# Fitting a helical minibinder to ribosomal protein bL21

A tyrosine near the start of the target chain lends its aromatic ring to a site built from β-strands and loops. The target is the large ribosomal subunit protein bL21 from Candidatus Woykebacteria, possibly just one domain of it. An 80-residue minibinder approaches it with two helices.

Target sequence: MKYAVIRTGGKQYKVMEGQTLVIEKVDVEKEKPIEFDQVLLLVEDDKAKIGQPILEAKVKAKVIDHIKGEKIDVFKYKAKTGYHRKIGHRQNLTKVQIEKIG

Starting binder: PSKREQLRQLANFARTIIIFARVMAEQFREARRAAEEEEDGDEDDEETRAEIAEARAEFARIMAILLRQMREIFNKILSQ

This is the structural model for those sequences.
């Protein structure tokens, strides 16, 4: 089994070849390739490599679509700045398909 | 490699192990929640439970490998 842990958009994800996942938005057009170069961990057949801090391996993917997440209340972190109003806010997300790790 | 460089390697190792554990814990929480929301408490629940258990076992094996590698770095530092 082969998988990696990558960092993109300030978040970390476990990814596997052929997997589809949703990540923080990237500015890449639908159906275009994208490459993730911040690979923290690579696991293959009970062998593991940890980056120092980043491995030289890369993860190639393709953008499938850009979507909106579920609505969330945004007043939670704005209470310290005084007035705020409950509003609907949806996260901008990108769906990608992992094509190759390494 | 200098002692300072080895300590930097150890710090990077520990940081990545923590990240890996957090990512996997989130994945296991999501898998458990999805299984409970299906509400079909029959044979499919047993298969799902077995899949989650297998994933946890793999995580434990990889974690053991990583912790062993980190201990080896630590022991080299102590031997200098």
């Amino acid at each position: 089994m082969k998988y990696a842990v990558i960092r993109t958009g300030g978040k970390q994800y476990k990814v596997m070849e052929g997997q589809t996942l949703v990540i923080e938005k990237v500015d890449v057009e639908k159906e275009k390739p994208i490459e993730f170069d911040q690979v923290l961990l690579l696991v293959e057949d009970d062998k593991a490599k940890i980056g120092q801090p980043i491995l030289e391996a890369k993860v190639k993917a393709k953008v499938i679509d850009h979507i909106k997440g579920e609505k969330i209340d945004v007043f939670k972190y704005k209470a310290k700045t005084g007035y705020h109003r409950k509003i609907g806010h949806r996260q901008n997300l990108t769906k990608v398909q992992i094509e190759k790790i390494g | 490699p200098s002692k300072r460089e080895q300590l930097r390697q150890l710090a990077n190792f520990a940081r990545t192990i923590i990240i890996f554990a957090r990512v996997m814990a989130e994945q296991f929480r999501e898998a458990r929640r999805a299984a409970e929301e299906e509400e079909d408490g029959d044979e499919d629940d047993e298969e799902t439970r077995a899949e989650i258990a297998e994933a946890r076992a793999e995580f434990a094996r990889i974690m053991a490998i990583l912790l062993r590698q980190m201990r080896e770095i630590f022991n080299k530092i102590l031997s200098q």

Nothing here is measured: every structure and binding outcome is a prediction. All mutations are in the binder, and each mutant is built from and compared with the incumbent, the best design so far.

## 1. Phe20Val

Problem: What does Phe20Val, a smaller side chain on helix 1, do to binding?

Solution: Computed binding goes down. Phenylalanine lies against the target's Tyr3 and Leu41, whereas valine reaches only Leu41. Other contacts come and go, but the likely cost is the missing ring beside the tyrosine. Phe20 stays.

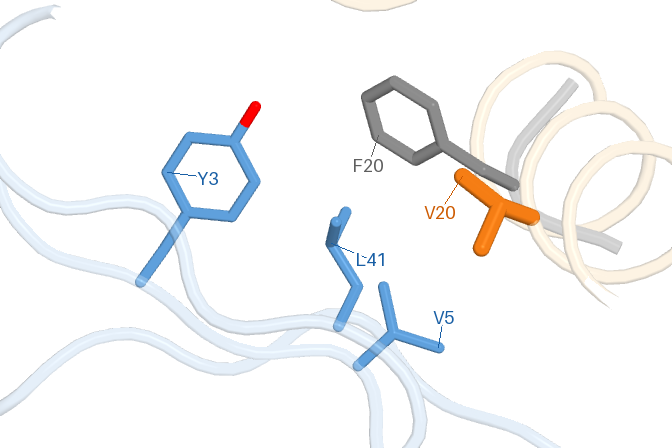
Phe20Val beside target Tyr3, Val5 and Leu41, with the old side chain gray, the new one orange and target residues blue. Dashes in these pictures mark polar contacts in a single prediction; the text counts only contacts that most of the models share.

## 2. Phe20Met

Problem: How does the longer, flexible side chain of Phe20Met fare?

Solution: This mutant is less likely to bind, by the model. Methionine also keeps target Leu41 and loses Tyr3. The binder shifts, giving up contacts with target Leu40, Lys14 and Ala48. Hydrophobicity alone seems a poor substitute for a flat ring, so Phe20 remains.

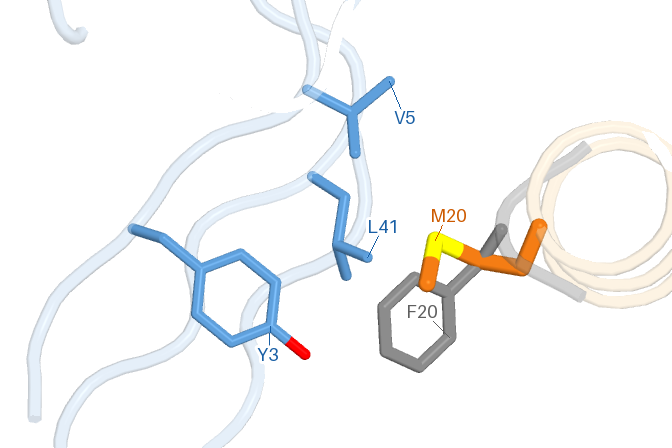
Phe20Met with target Tyr3, Val5 and Leu41.

## 3. Arg22Val/Leu66Asn

Problem: What follows from Arg22Val/Leu66Asn, one mutation on each helix?

Solution: The pair is expected to hurt badly, and the binder can no longer be placed reliably. In the incumbent, Arg22 hydrogen-bonds to target Gln12, while Leu66 covers target Leu41, Ala48 and Ile50. Valine cannot make that bond, and asparagine brings an amide to a nonpolar patch. Either could be responsible, and neither is kept.

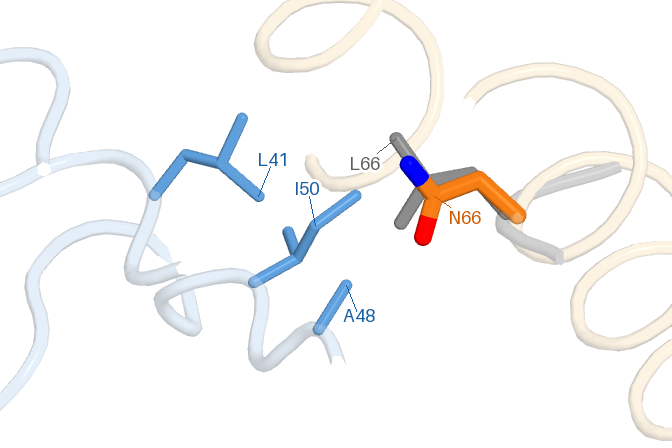
Leu66Asn, laid onto the earlier design's pose, with target Leu41, Ala48 and Ile50.

## 4. Phe13Val

Problem: What is the effect of trimming a helix 1 ring with Phe13Val?

Solution: The mutant is expected to be a stronger binder and becomes the incumbent. Valine touches target Ile50 just as phenylalanine does. Binder Thr16 moves from target Leu40 to Leu41, and binder Leu66 loses touch with Leu41 and Ala48. A compact side chain may settle more easily against Ile50, though the contacts do not make the gain obvious.

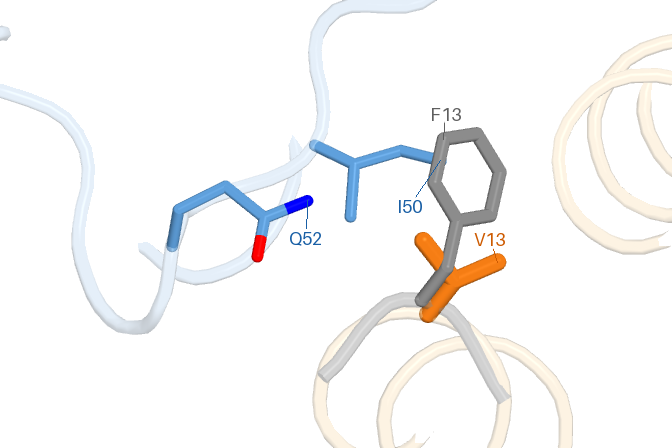
Phe13Val near target Ile50 and Gln52.

## 5. Val13Lys/Gln27Leu

Problem: How does helix 1 respond to Val13Lys/Gln27Leu?

Solution: Computed binding falls sharply, and no dependable binding arrangement emerges. Lysine puts a charge where valine meets the nonpolar target Ile50. Leucine cannot form the hydrogen bond that Gln27 makes with target Lys14. Both look like chemical mismatches, but their shares of the loss cannot be separated. The incumbent stands.

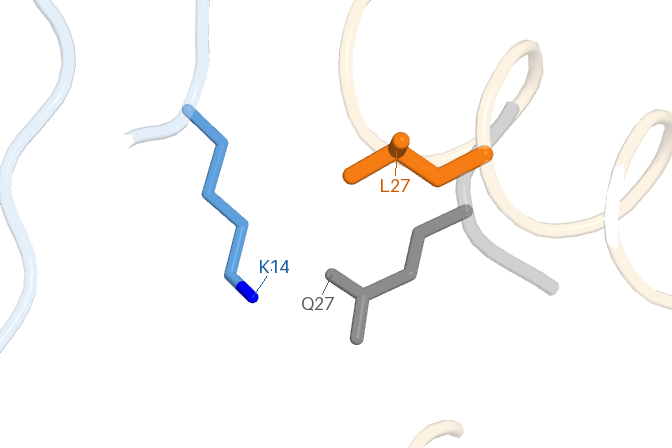
Gln27Leu beside target Lys14.

## 6. Ile19Thr

Problem: What happens when Ile19Thr adds a hydroxyl midway along helix 1?

Solution: It is expected to hurt. Isoleucine spans the target's Gln12 and Leu40, but the smaller, more polar threonine keeps only Gln12. Helix 2 gains contacts with target Asp46 and the Ala48 backbone, which apparently do not repay the lost nonpolar surface. Ile19 is retained.

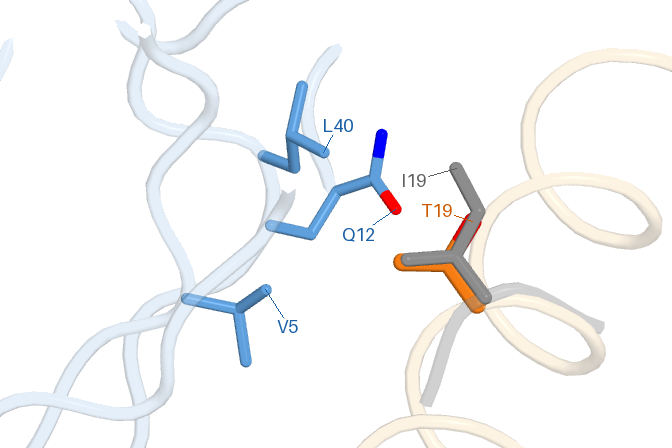
Ile19Thr with target Val5, Gln12 and Leu40, the old binder laid onto the new pose.

## 7. Asn12Ala

Problem: What comes of reducing a helix 1 side chain to a methyl group with Asn12Ala?

Solution: By the model, the mutant is more likely to bind, and it takes over as incumbent. Alanine gives up a hydrogen bond to target Gln52 but still rests against Gln52 and Pro53. Binder Val13 now reaches Gln52, binder Ile17 meets target Ile50, and binder Thr16 returns from target Leu41 to Leu40. A small, helix-favoring residue probably lets this stretch fit the target loop more closely.

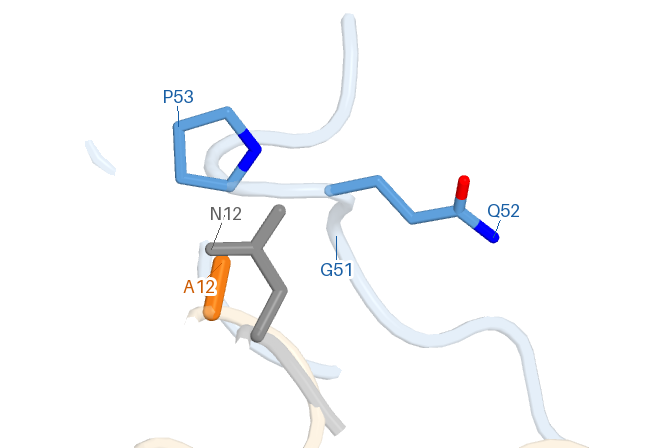
Asn12Ala against target Gly51, Gln52 and Pro53.

## 8. Glu58Met

Problem: What does exchanging a helix 2 acid for a nonpolar chain, Glu58Met, achieve?

Solution: A much weaker binder is expected, with no trustworthy placement on the target. Glutamate only grazes the target's Met1 and Asp45, so lost contacts hardly explain so large a drop. This edge of the interface may need a polar side chain. Glu58 stays.

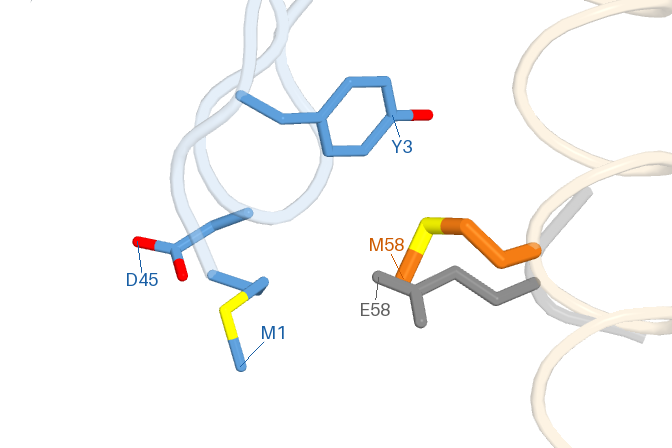
Glu58Met, laid onto the earlier design's pose, near target Met1, Tyr3 and Asp45.

## 9. Phe20Lys

Problem: How does a positive charge on helix 1, from Phe20Lys, affect the design?

Solution: The model finds binding far less likely and cannot position the binder with confidence. Lysine removes the ring that meets target Tyr3 and Leu41, and presumably pays to shed water in that nonpolar setting. Valine and methionine at least preserve the Leu41 contact. The mutation is discarded.

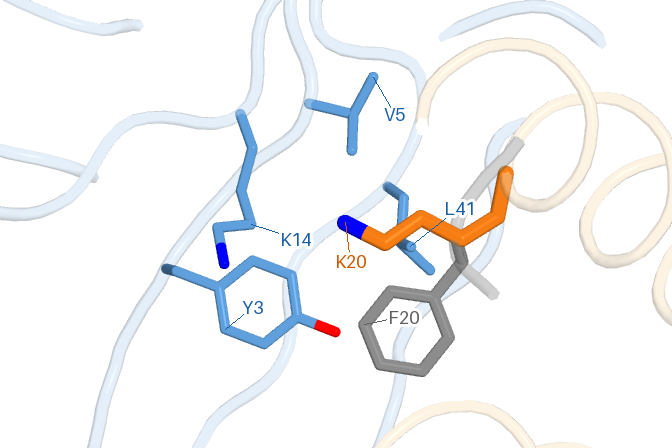
Phe20Lys among target Tyr3, Val5, Lys14 and Leu41.

## 10. Gln9His

Problem: What is the result of Gln9His, early in helix 1?

Solution: Computed binding drops steeply. Histidine keeps glutamine's contact with target Gln52 and adds a hydrogen bond to it, while binder Glu58 gains one to target Tyr3. Binder Ile17, however, leaves target Ile50. The ring may fit the loop awkwardly, but the contacts do not account for the size of the loss. The incumbent holds.

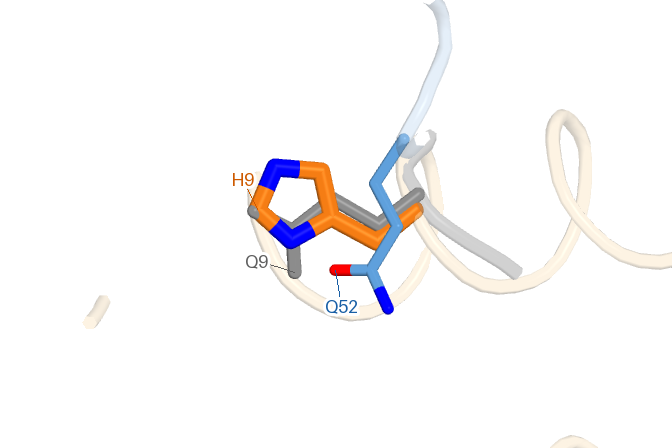
Gln9His next to target Gln52.

## 11. Glu58Asp

Problem: What does shortening the helix 2 acid with Glu58Asp do?

Solution: The model expects a weaker binder. In place of glutamate's faint contacts, aspartate hydrogen-bonds to target Tyr3, but binder Ile17 again parts from target Ile50. That lost packing, or aspartate's poorer fit in helices, may outweigh the new bond. Glu58 is kept.

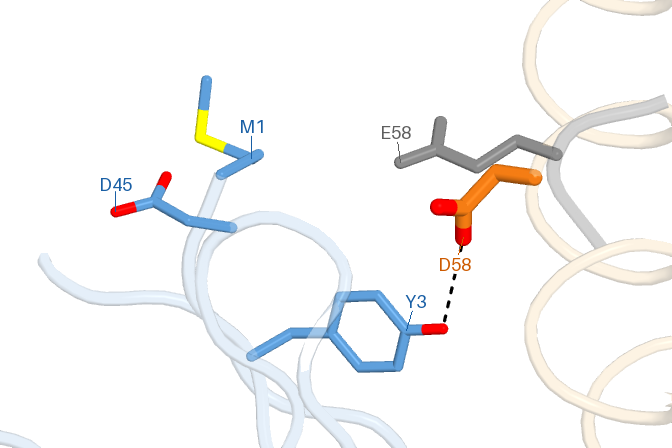
Glu58Asp with target Met1, Tyr3 and Asp45.

## 12. Gln69Tyr

Problem: How does an aromatic side chain on helix 2, Gln69Tyr, perform?

Solution: Computed binding declines. Glutamine hydrogen-bonds to the backbone of target Ala48, whereas tyrosine lies against target Ile50 and Gln52 and hydrogen-bonds to the latter. Binder Ile17 loses Ile50, and binder Glu58 comes close to the like-charged target Asp46. The ring seems to disturb more than it adds, so Gln69 stays.

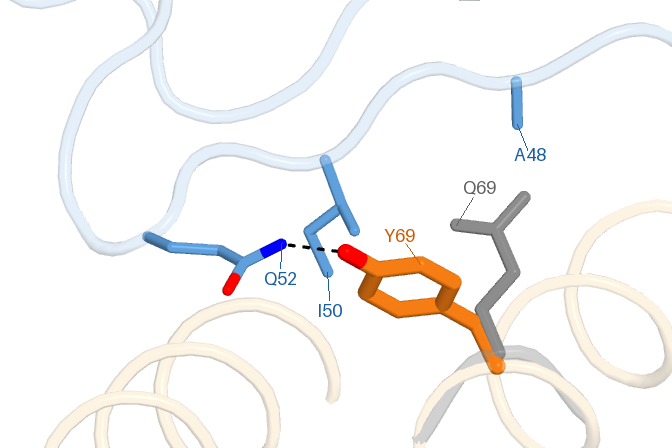
Gln69Tyr with target Ala48, Ile50 and Gln52.

## 13. Gln9Asn/Val23Ile

Problem: What does Gln9Asn/Val23Ile, shortening one helix 1 side chain and lengthening another, bring?

Solution: The pair is expected to help, and both mutations enter the incumbent. Asparagine keeps the contact with target Gln52. Where valine touches only target Lys14, isoleucine extends along the strand to target Gln12 and Tyr13 as well. Binder Ile73 also reaches Gln52. The wider coverage is a plausible cause, but neither mutation can be credited alone.

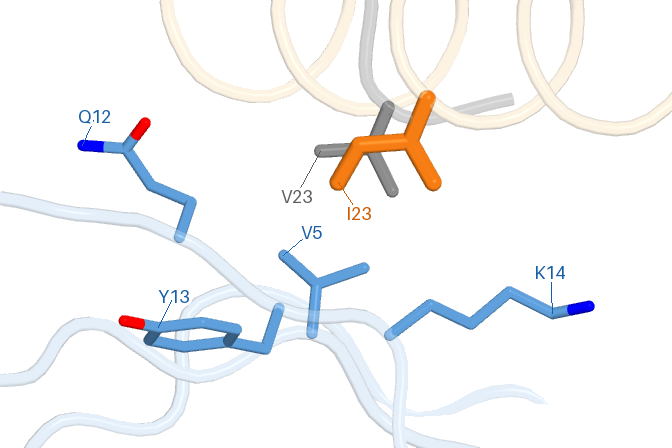
Val23Ile with target Val5, Gln12, Tyr13 and Lys14.

## 14. Asn9Leu

Problem: What if Asn9Leu swaps that amide for a hydrocarbon of similar size?

Solution: This mutant is much less likely to bind, according to the model. Leucine still touches target Gln52, though binder Ile73 no longer does, a small change for such a loss. Together with the histidine result, this suggests that the position prefers an amide and that polarity alone is insufficient. Asn9 remains.

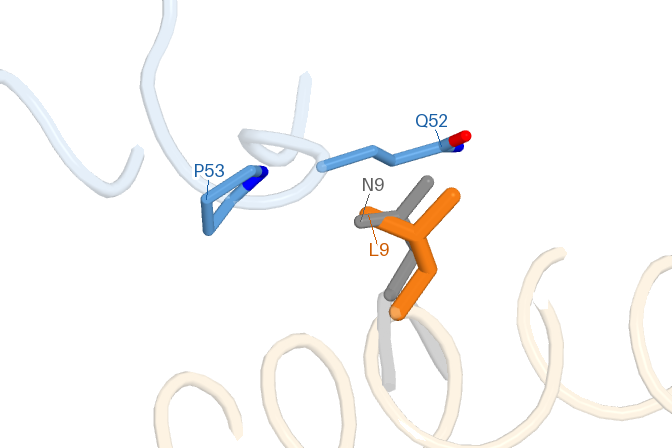
Asn9Leu beside target Gln52 and Pro53.

## 15. Thr16Met/Arg61Tyr

Problem: How do the two helices fare with Thr16Met/Arg61Tyr?

Solution: Together the mutations are expected to hurt. Methionine adds target Leu41 to threonine's partners, Leu40 and Ile50. Tyrosine replaces arginine's salt bridge to target Asp46 with hydrogen bonds and packing there, and also touches target Tyr3. The binder shifts, with its Ala12 leaving target Pro53 and its Val13 leaving target Gln52. The shift or the lost charge pair could be the cost, and neither mutation is adopted.

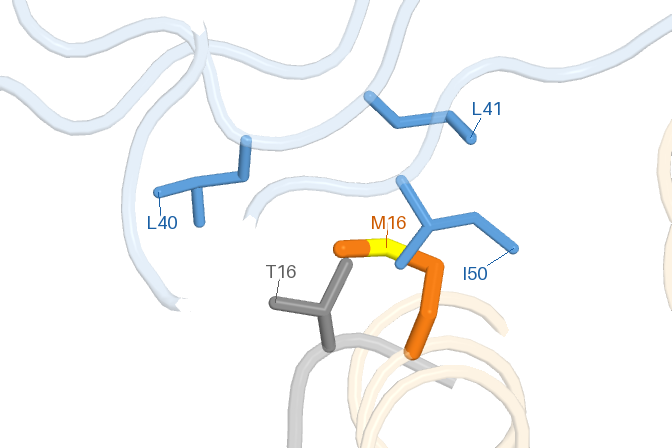
Thr16Met with target Leu40, Leu41 and Ile50.

## 16. Gln27Glu

Problem: What does a negative charge on helix 1, from Gln27Glu, contribute?

Solution: Computed binding is about the same. The hydrogen bond to target Lys14 becomes a salt bridge, while binder Arg22 loses its bond to target Gln12. These changes may cancel, or water may blunt the charge pair's value. Gln27 stays.

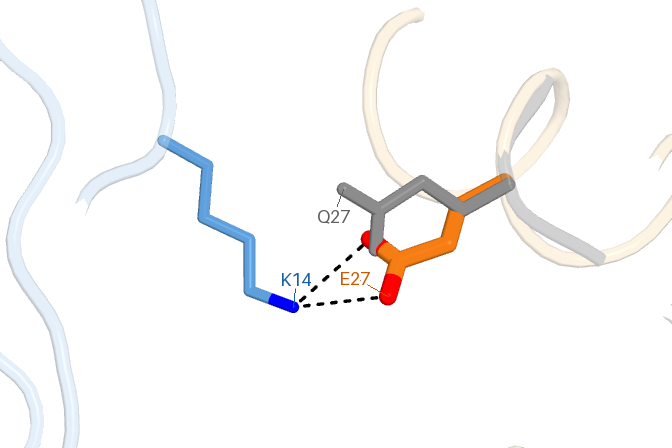
Gln27Glu beside target Lys14.

## 17. Glu26Arg

Problem: What follows a charge reversal on helix 1, Glu26Arg?

Solution: The modelled likelihood of binding hardly moves. Neither side chain holds a lasting contact with the target, which probably explains the tolerance. Binder Arg15 nears the like-charged target Arg7 and binder Arg22 releases target Gln12, without evident cost. The incumbent is unchanged.

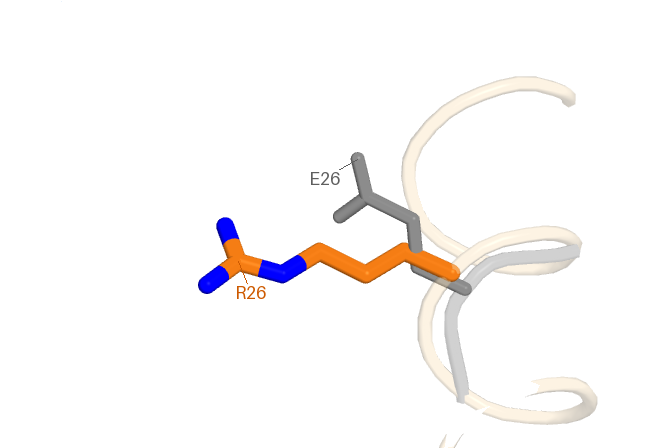
Glu26Arg, with no target residue close enough to be drawn.

## 18. Glu54Arg

Problem: What does the same reversal do on helix 2, as Glu54Arg?

Solution: It is expected neither to help nor to hurt. Neither glutamate nor arginine steadily engages the target, and the other contacts persist. The position appears to lie outside the interface, and Glu54 remains.

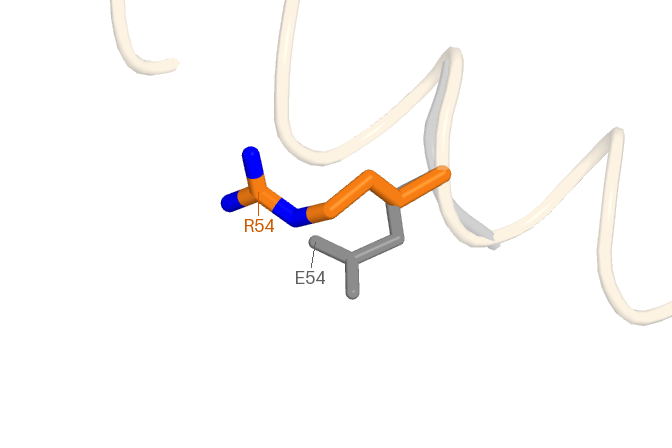
Glu54Arg, with no target residue within drawing range.

## 19. Glu58Gln

Problem: What is the effect of neutralizing the helix 2 acid with Glu58Gln?

Solution: Computed binding stays roughly level. Glutamate brushes target Met1, Tyr3 and Asp45, while glutamine hydrogen-bonds to the Asp45 backbone. Given the methionine and aspartate results, length and polarity together seem to matter more than charge. The incumbent keeps its place.

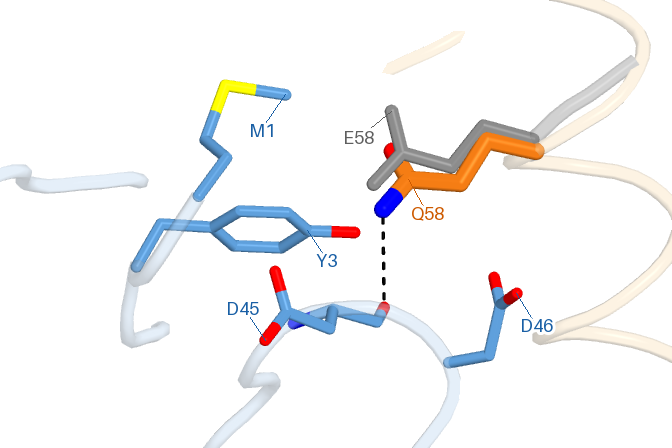
Glu58Gln with target Met1, Tyr3, Asp45 and Asp46.

## The resulting design

The best design is mutant 13, which carries Gln9Asn/Asn12Ala/Phe13Val/Val23Ile. It is expected to be a much stronger binder than the starting design, and its interface is predicted with confidence.

Final binder: PSKREQLRNLAAVARTIIIFARIMAEQFREARRAAEEEEDGDEDDEETRAEIAEARAEFARIMAILLRQMREIFNKILSQ

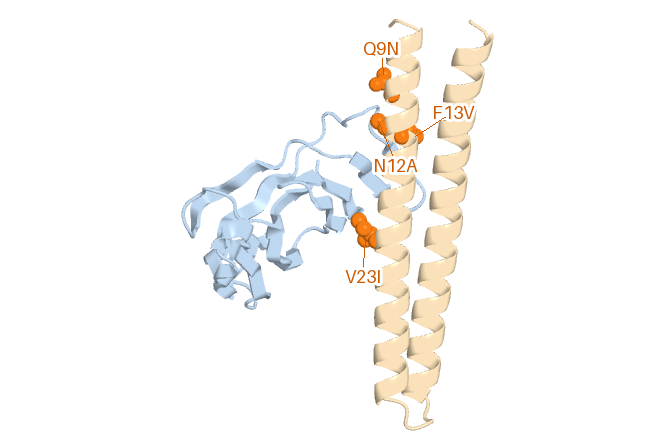
The whole final complex, with the target pale blue, the binder pale orange and side chains that differ from the start as orange spheres.

## What this target wants

The predictions favor a largely nonpolar center, with an aromatic ring at binder position 20 against target Tyr3 and Leu41. Binder Val13, Thr16, Ile17 and Leu66 surround target Ile50. Along the target strand from Gln12 to Lys14, branched hydrophobic side chains appear to suit binder positions 19 and 23, although Ile23 is tested only alongside Asn9.

Near the target's Gln52 and Pro53, the model prefers alanine at binder position 12, compact valine at 13 and an amide at 9. Around the rim, binder Gln69 bonds to the target's Ala48 backbone, binder Arg61 pairs with target Asp46, and either glutamine or glutamate at binder position 27 serves target Lys14. Binder position 58 does best with a long polar side chain, while 26 and 54 tolerate charge reversal.

The predictions argue against putting charge in the nonpolar center, giving up the ring at binder position 20, or placing leucine or methionine at positions 9 and 58, respectively. They also caution against chasing extra hydrogen bonds at the expense of existing packing, especially around target Ile50.